How does a helix get a grip on a row of beta strands where small greasy side chains lie among threonines, amides and charges? That is the chemical problem at this site on a lipid/polyisoprenoid-binding YceI-like domain-containing protein from Aspergillus. Every structure and every change in binding I describe is a computed prediction, unconfirmed by measurement.

Here is the target: MPTSYGTLQWVAPNRANAKFDIDGVDTTCAMTINGAVPNFGSSEATLNFQDTDQLSGTRSFDGHIGRGDFETDFDNAPKIQGDLSMPIDQYITVMGNAIWTRSF

And here is our starting minibinder, 79 residues long: SRMAFNIMAAFAQMMDREELRQLLEMVEVVLEKGAEGARREVEELAEKYGWSPYAVELLSEMSEEELEKLRRIIEELLQ

Predicted complex (target, then binder):
């Protein structure tokens, strides 16, 4: 299963953005969370996926953020995970919708 | 940059009307005053609305053409 490395960035209480470079193609995942998450800053992230066709369109996800790590599983199998550079005091179950964009 | 535009356009598709109006306000300030001239005002607006300074950086990285395109997307979503 291919792996890419990038970042997960807190954007607002209900928004995070992940960025990955996959074979030179900028790939972003704008996530809107059903709920609110404290500012966790920017963290290194690992993306596991099967095919870049999965990294497109609107997808739902579920997972968690906190206390010291994060994981989001997308409905078509990709997973974003890593350790929080700024741990938070709560383990927060998250779910929502995300839009993947690849810039060729 | 194209990446900054893609990120903000993607978020706009998922925003409610209040959030879209907040974003539109900030985009219009940047279009009127340019990225450097708008910086302080947009930072104040972002703080007021609870947006990360990262969002301000994304707006400042966009060209005028990208910002105009983003504005049109937001306006269409607001109808």
């Amino acid at each position: 299963m291919p792996t890419s490395y990038g970042t997960l960035q807190w954007v607002a209480p209900n928004r995070a953005n992940a960025k990955f470079d996959i074979d030179g193609v900028d790939t972003t995942c704008a996530m809107t969370i059903n709920g609110a998450v404290p500012n966790f800053g920017s963290s290194e992230a690992t993306l596991n996926f099967q095919d870049t066709d999965q990294l497109s369109g609107t997808r739902s996800f579920d997972g968690h953020i906190g206390r010291g790590d994060f994981e989001t599983d997308f409905d078509n199998a990709p997973k974003i995970q890593g350790d929080l550079s700024m741990p938070i005091d709560q383990y927060i179950t998250v779910m929502g919708n995300a839009i993947w964009t690849r810039s060729f | 940059s194209r990446m900054a535009f893609n990120i903000m356009a993607a978020f706009a598709q998922m925003m409610d009307r209040e959030e879209l109006r907040q974003l539109l306000e900030m985009v219009e300030v940047v279009l009127e005053k340019g990225a450097e001239g708008a910086r302080r005002e947009v930072e104040e607006l972002a703080e007021k609305y609870g947006w990360s300074p990262y969002a301000v950086e994304l707006l400042s990285e966009m060209s005028e053409e990208e910002l105009e395109k983003l504005r049109r997307i937001i306006e269409e979503l607001l109808q």

The binder lays its first helix across the strands, with further contacts from its loops and its second and fourth helices. Each candidate is made by editing the running best binder.

We begin with proline in place of Phe11, in the first helix. Against the starting design, predicted binding is far weaker. The phenylalanine rests on the target's Val11, Arg15, Asn17, Ala30 and Met31, while the proline version has no reliable placement. Proline probably both empties that space and disturbs the helix.

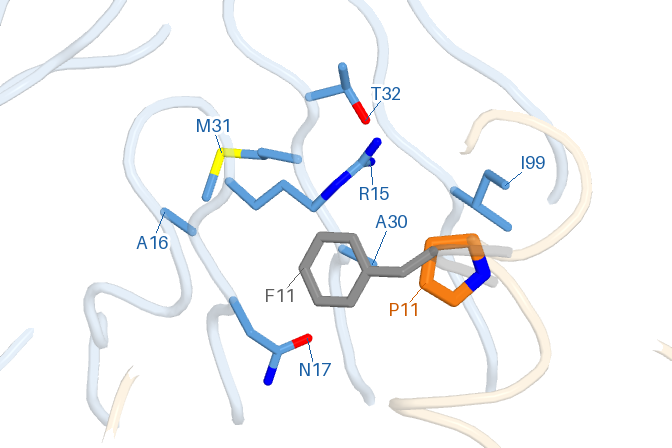
Proline (orange) in place of Phe11 (gray), with target residues including Arg15, Asn17 and Ala30 in blue. These views use one predicted model apiece and draw its polar contacts as dashes; some don't hold up in repeat predictions, and the text doesn't count them.

With tryptophan in place of Phe11, predicted binding suffers badly. No convincing complex emerges, so we can only infer that the double ring, although aromatic, is too large or awkwardly shaped for phenylalanine's seat.

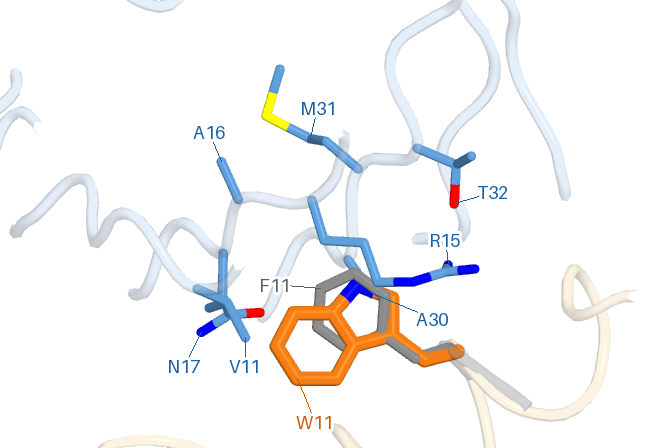
Tryptophan in place of Phe11, with the target's Val11, Arg15, Asn17 and Ala30.

Under the next edit, phenylalanine in place of Met8, computed affinity goes up. Neither side chain keeps a contact with the target from this first-helix position, so the interface doesn't explain the gain. The ring may help the binder's own packing. We carry Phe8 forward.

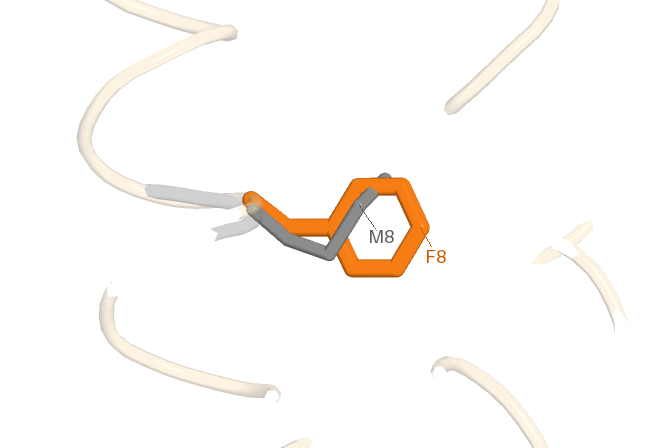
Phenylalanine in place of Met8, with no target residue near enough to draw.

Glutamate in place of Met3 is predicted to fall below the running best. Near the start of the first helix, methionine lies against the target's Lys19, Asp26 and Thr28. Glutamate forms a salt bridge with that lysine, and the binder's Ser52 gains a hydrogen bond to the backbone of target Trp10. But the threonine contact goes, and the new charge sits close to the aspartate's. Those costs may outweigh the gains.

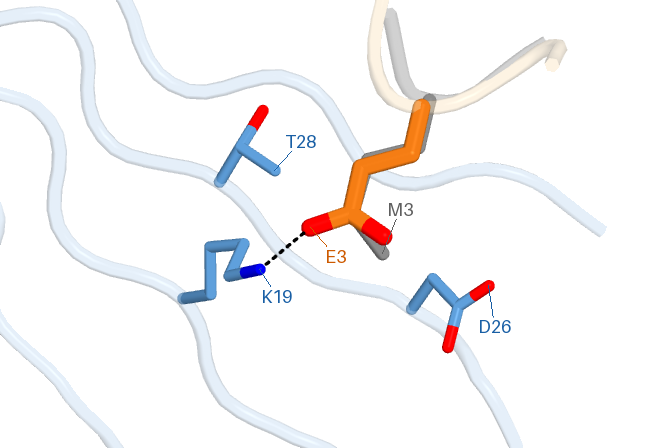
Glutamate in place of Met3, beside the target's Lys19, Asp26 and Thr28.

If you put asparagine in place of Phe11, modelled binding goes down sharply, and the binder has no dependable position on the target. A small amide presumably cannot cover the carbon-rich surface that the ring covers, and it is costly to take out of water.

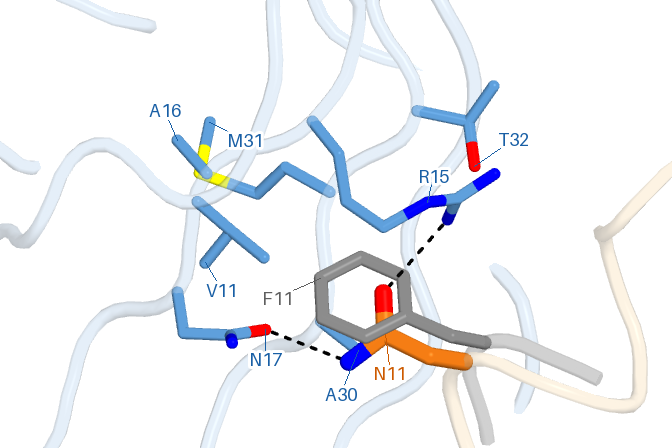
Asparagine in place of Phe11, with the target's Val11, Arg15, Asn17 and Ala30.

For histidine in place of Met14, expected affinity is severely compromised. From the end of the first helix, methionine reaches the target's Ala30, Thr32, Asn97, Ala98 and Ile99. Histidine keeps only Thr32 and Ile99 of these, although the extra hydrogen bond from the binder's Ser52 appears again. A flexible, nonpolar chain seems to follow this surface better than a rigid, polar ring.

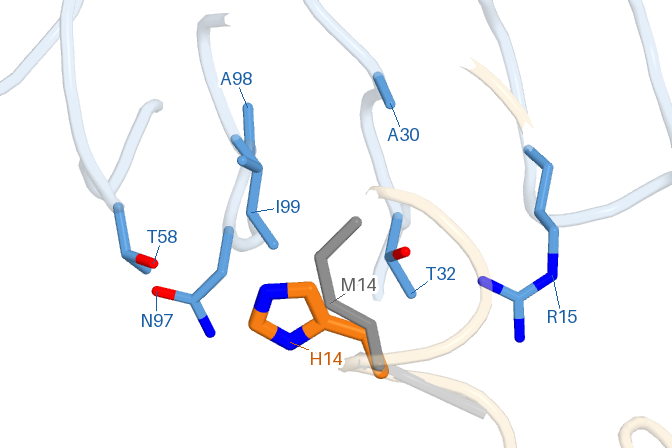
Histidine in place of Met14, among the target's Ala30, Thr32, Asn97 and Ile99.

Now methionine in place of Ile7, against the running best: stronger, by prediction. This first-helix position keeps its contact with the target's Asn17 and trades target Thr28 for Val11. The binder's Trp51, in a loop, also settles against the target's Val11 and Arg15, so the benefit may come partly through a neighbor. Met7 joins Phe8 in the running best.

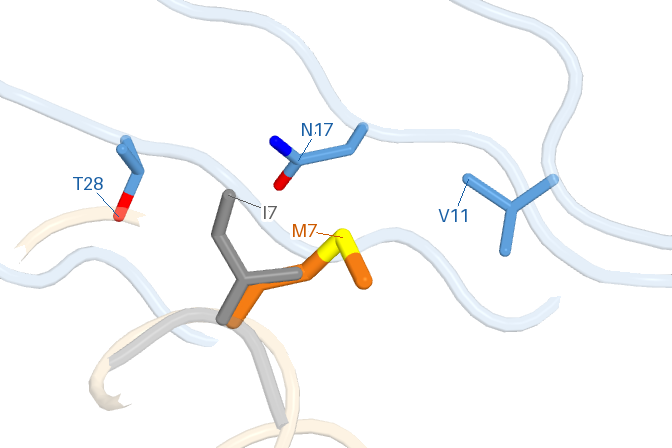
Methionine in place of Ile7, with the target's Val11, Asn17 and Thr28.

As for histidine in place of Phe5, predicted binding is essentially unaffected. Although it belongs to the first helix, this position makes no lasting target contact with either ring, which may be why it tolerates the edit. We keep Phe5.

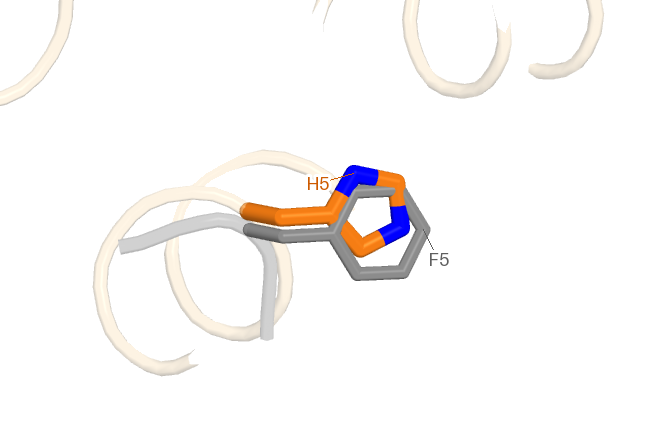
Histidine in place of Phe5, with no target residue within drawing range.

The next candidate has leucine in place of Phe11, valine in place of Met14, alanine in place of Met15 and phenylalanine in place of Tyr54. Under these edits, computed affinity goes down steeply, and no trustworthy complex forms. In the running best, Phe11 and Met14 spread across the strands, the loop residue Met15 leans on target Arg15, and Tyr54, in the fourth helix, meets target Gln9 and Val11. Trimming them all plausibly removes too much surface, but we cannot blame any one edit.

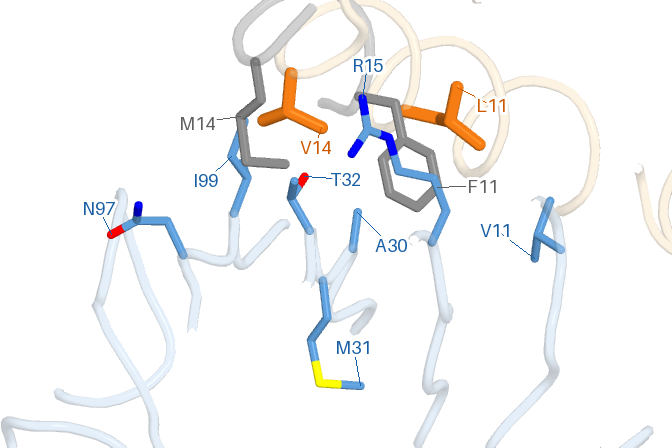
Valine in place of Met14 and leucine in place of Phe11, with the target's Val11, Arg15, Ala30 and Ile99.

The prediction for lysine in place of Ala9 puts it about level with the running best. Neither residue engages the target steadily from this spot on the first helix, so the added charge apparently finds no partner there. Ala9 stays.

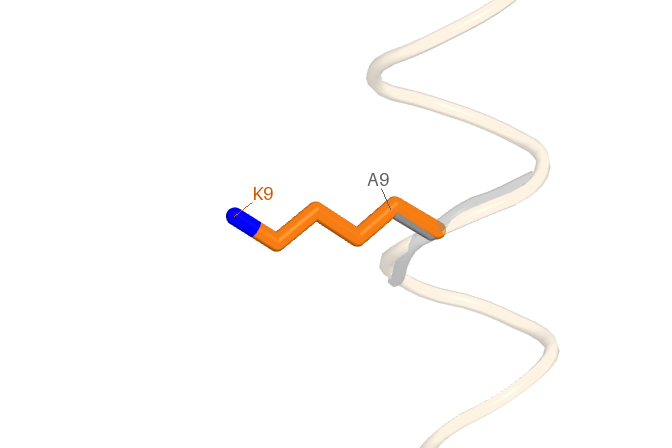
Lysine in place of Ala9, with no target residue close enough to show.

If you put leucine in place of Ala10, expected binding drops a long way. Alanine sits against the target's Ile99, and with leucine the binder cannot be placed with confidence. The first helix probably runs so close to the strands here that a bulky side chain has no room.

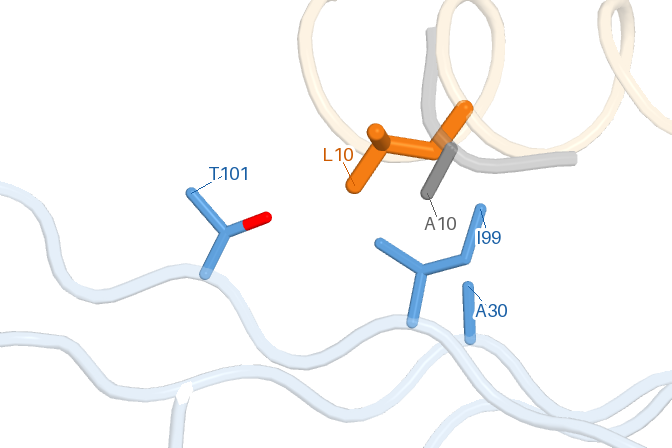
Leucine in place of Ala10, near the target's Ala30, Ile99 and Thr101.

Now take glutamate in place of Met3, isoleucine in place of Met7, phenylalanine in place of Met15 and methionine in place of Ser60. Predicted affinity for this candidate is improved. Glu3 again pairs with target Lys19 while lying near target Asp26. Ile7 exchanges target Val11 for Thr28, Phe15 takes over the packing on target Arg15, and position 60, in the fourth helix, still has no stable target contact.

Elsewhere, the binder's Phe11 gains target Ala16, its Trp51 gains target Ala12, and its Tyr54 forms a hydrogen bond to target Asn17. Some packing on the target's Ser103, Met31 and Thr32 is lost. All four edits go forward, and none can claim the credit alone. Notice that one was unfavorable by itself and another undoes an earlier gain: either context changes their effect, or their companions compensate.

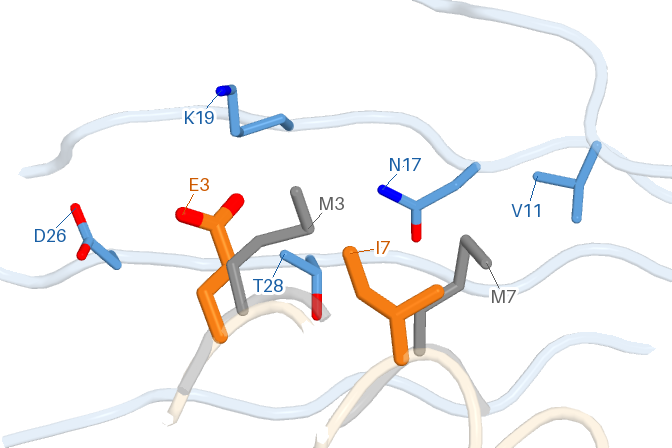
Glutamate in place of Met3 and isoleucine in place of Met7, with the target's Val11, Asn17, Lys19, Asp26 and Thr28.

Leucine in place of Glu19, against the running best, gives weaker predicted binding. Glutamate, on the second helix, makes a salt bridge with target Arg15, whereas leucine only grazes that arginine and target Pro13. Losing the charge pair is the likely cost, even though the binder's Met14 picks up target Ala98.

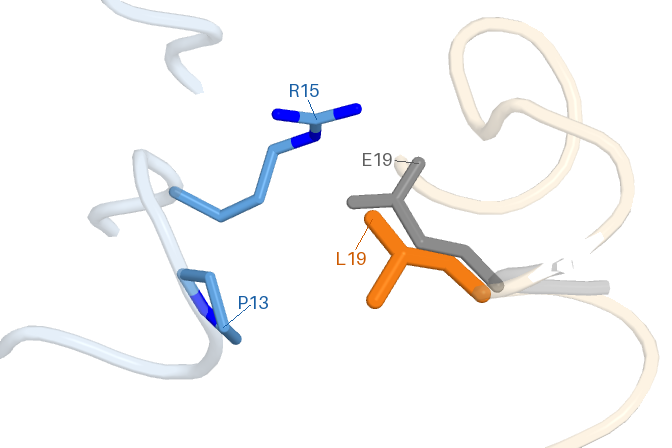
Leucine in place of Glu19, beside the target's Pro13 and Arg15.

With arginine in place of Tyr54, modelled binding suffers greatly. Tyrosine lies on the target's Gln9 and Val11 and hydrogen-bonds to its Asn17. Arginine keeps only the glutamine contact and brings positive charge near target Lys19, while the binder's Ala55 loses touch with target Val11. Lost contacts and repulsion may both contribute.

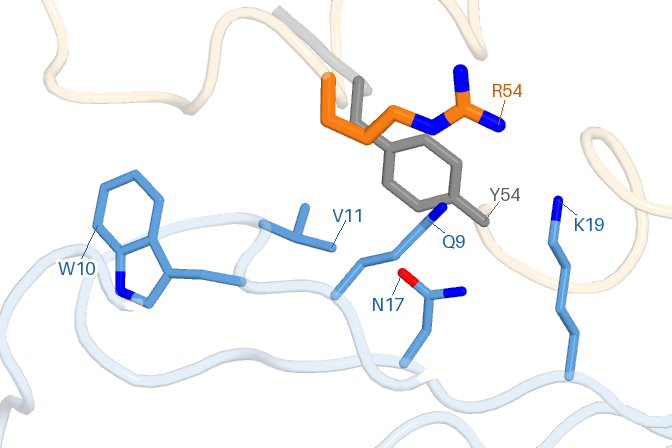
Arginine in place of Tyr54, with the target's Gln9, Val11, Asn17 and Lys19.

Under an edit that puts glutamate in place of Phe15, computed affinity goes down. You might expect a salt bridge to target Arg15, on which the ring rests, but glutamate holds no contact with the target. The binder's Met14 and Glu19 gain some packing, while its Ile7 leaves target Thr28 and its Met14 leaves target Ala30. This loop position seems better used to cover the arginine with nonpolar surface.

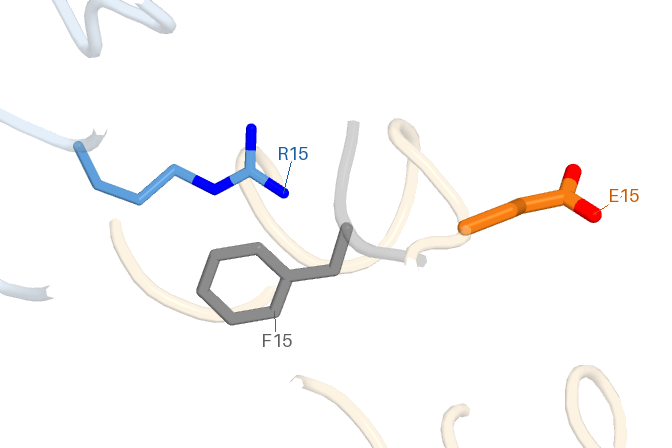
Glutamate in place of Phe15, with the target's Arg15.

The prediction for glutamine in place of Tyr54 puts it far below the running best. Glutamine reaches target Gln9 but loses target Val11 and the hydrogen bond to target Asn17. New packing of the binder's Arg2 on target Ser103 doesn't make up the difference. Since a neutral replacement also fares poorly, losing tyrosine's contacts probably accounts for much of the arginine result too.

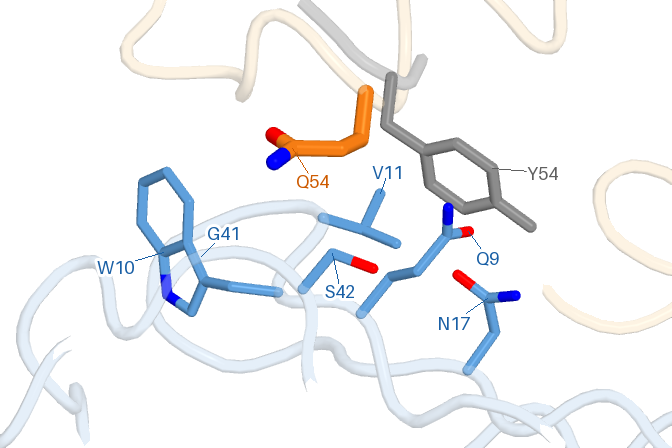
Glutamine in place of Tyr54, with the target's Gln9, Trp10, Val11 and Asn17.

If you put threonine in place of Phe11, predicted binding falls heavily. The ring now spans the target's Val11, Arg15, Ala16, Asn17 and Ala30, and threonine yields no credible bound arrangement. It is probably too short and too polar to stand in.

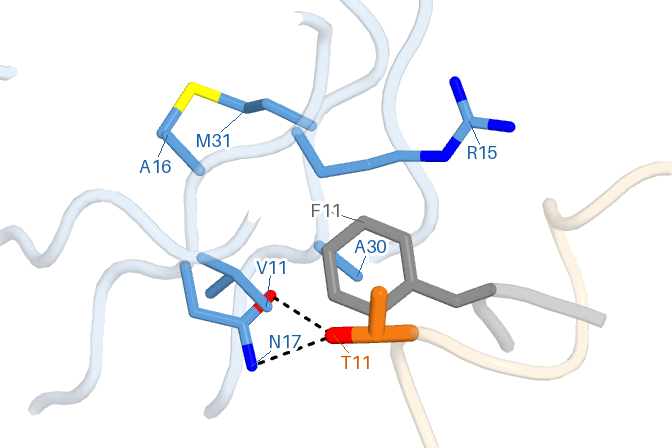
Threonine in place of Phe11, with the target's Val11, Arg15, Ala16, Asn17 and Ala30.

The best design overall is this one: SREAFNIFAAFAQMFDREELRQLLEMVEVVLEKGAEGARREVEELAEKYGWSPYAVELLMEMSEEELEKLRRIIEELLQ

It differs from the start by Glu3, Phe8, Phe15 and Met60, with position 7 back at isoleucine. Its predicted binding is far better than the starting design's, and its interface is modelled with confidence.

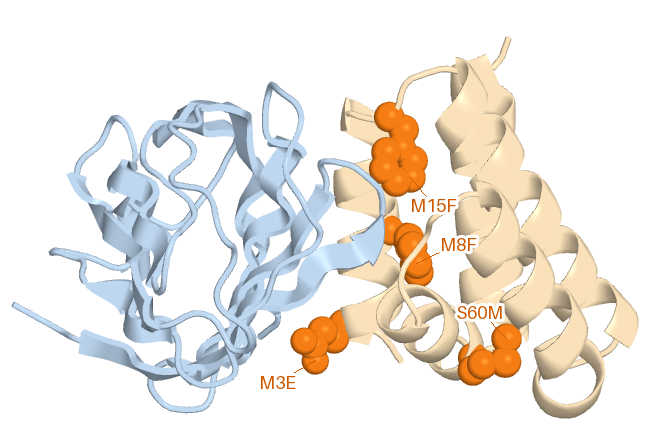
The final complex, with the target pale blue, the binder pale orange and the side chains that differ from the start as orange spheres.

So what does this target want? The predictions favor a closely fitted nonpolar face on the binder's first helix: a small alanine at 10, phenylalanine at 11, a flexible methionine at 14, and isoleucine or methionine at 7. They favor tyrosine at binder position 54, where it can both pack and hydrogen-bond. Around the target's Arg15, they favor nonpolar cover from binder position 15 and a negative charge from position 19.

The binder's Arg2, Asn6 and Ser52 supply hydrogen bonds, though no edit tests them. Away from the interface, its Phe8 is favored and positions 5 and 9 tolerate the polar residues tried, while the separate worth of Glu3 and Met60 in this design stays unsettled. What the predictions discourage is adding bulk at binder position 10, resizing or removing the ring at 11, putting polar residues in the nonpolar seats at 14 and 15, giving up the salt bridge at 19, and trading the tyrosine at 54 for a flexible polar chain.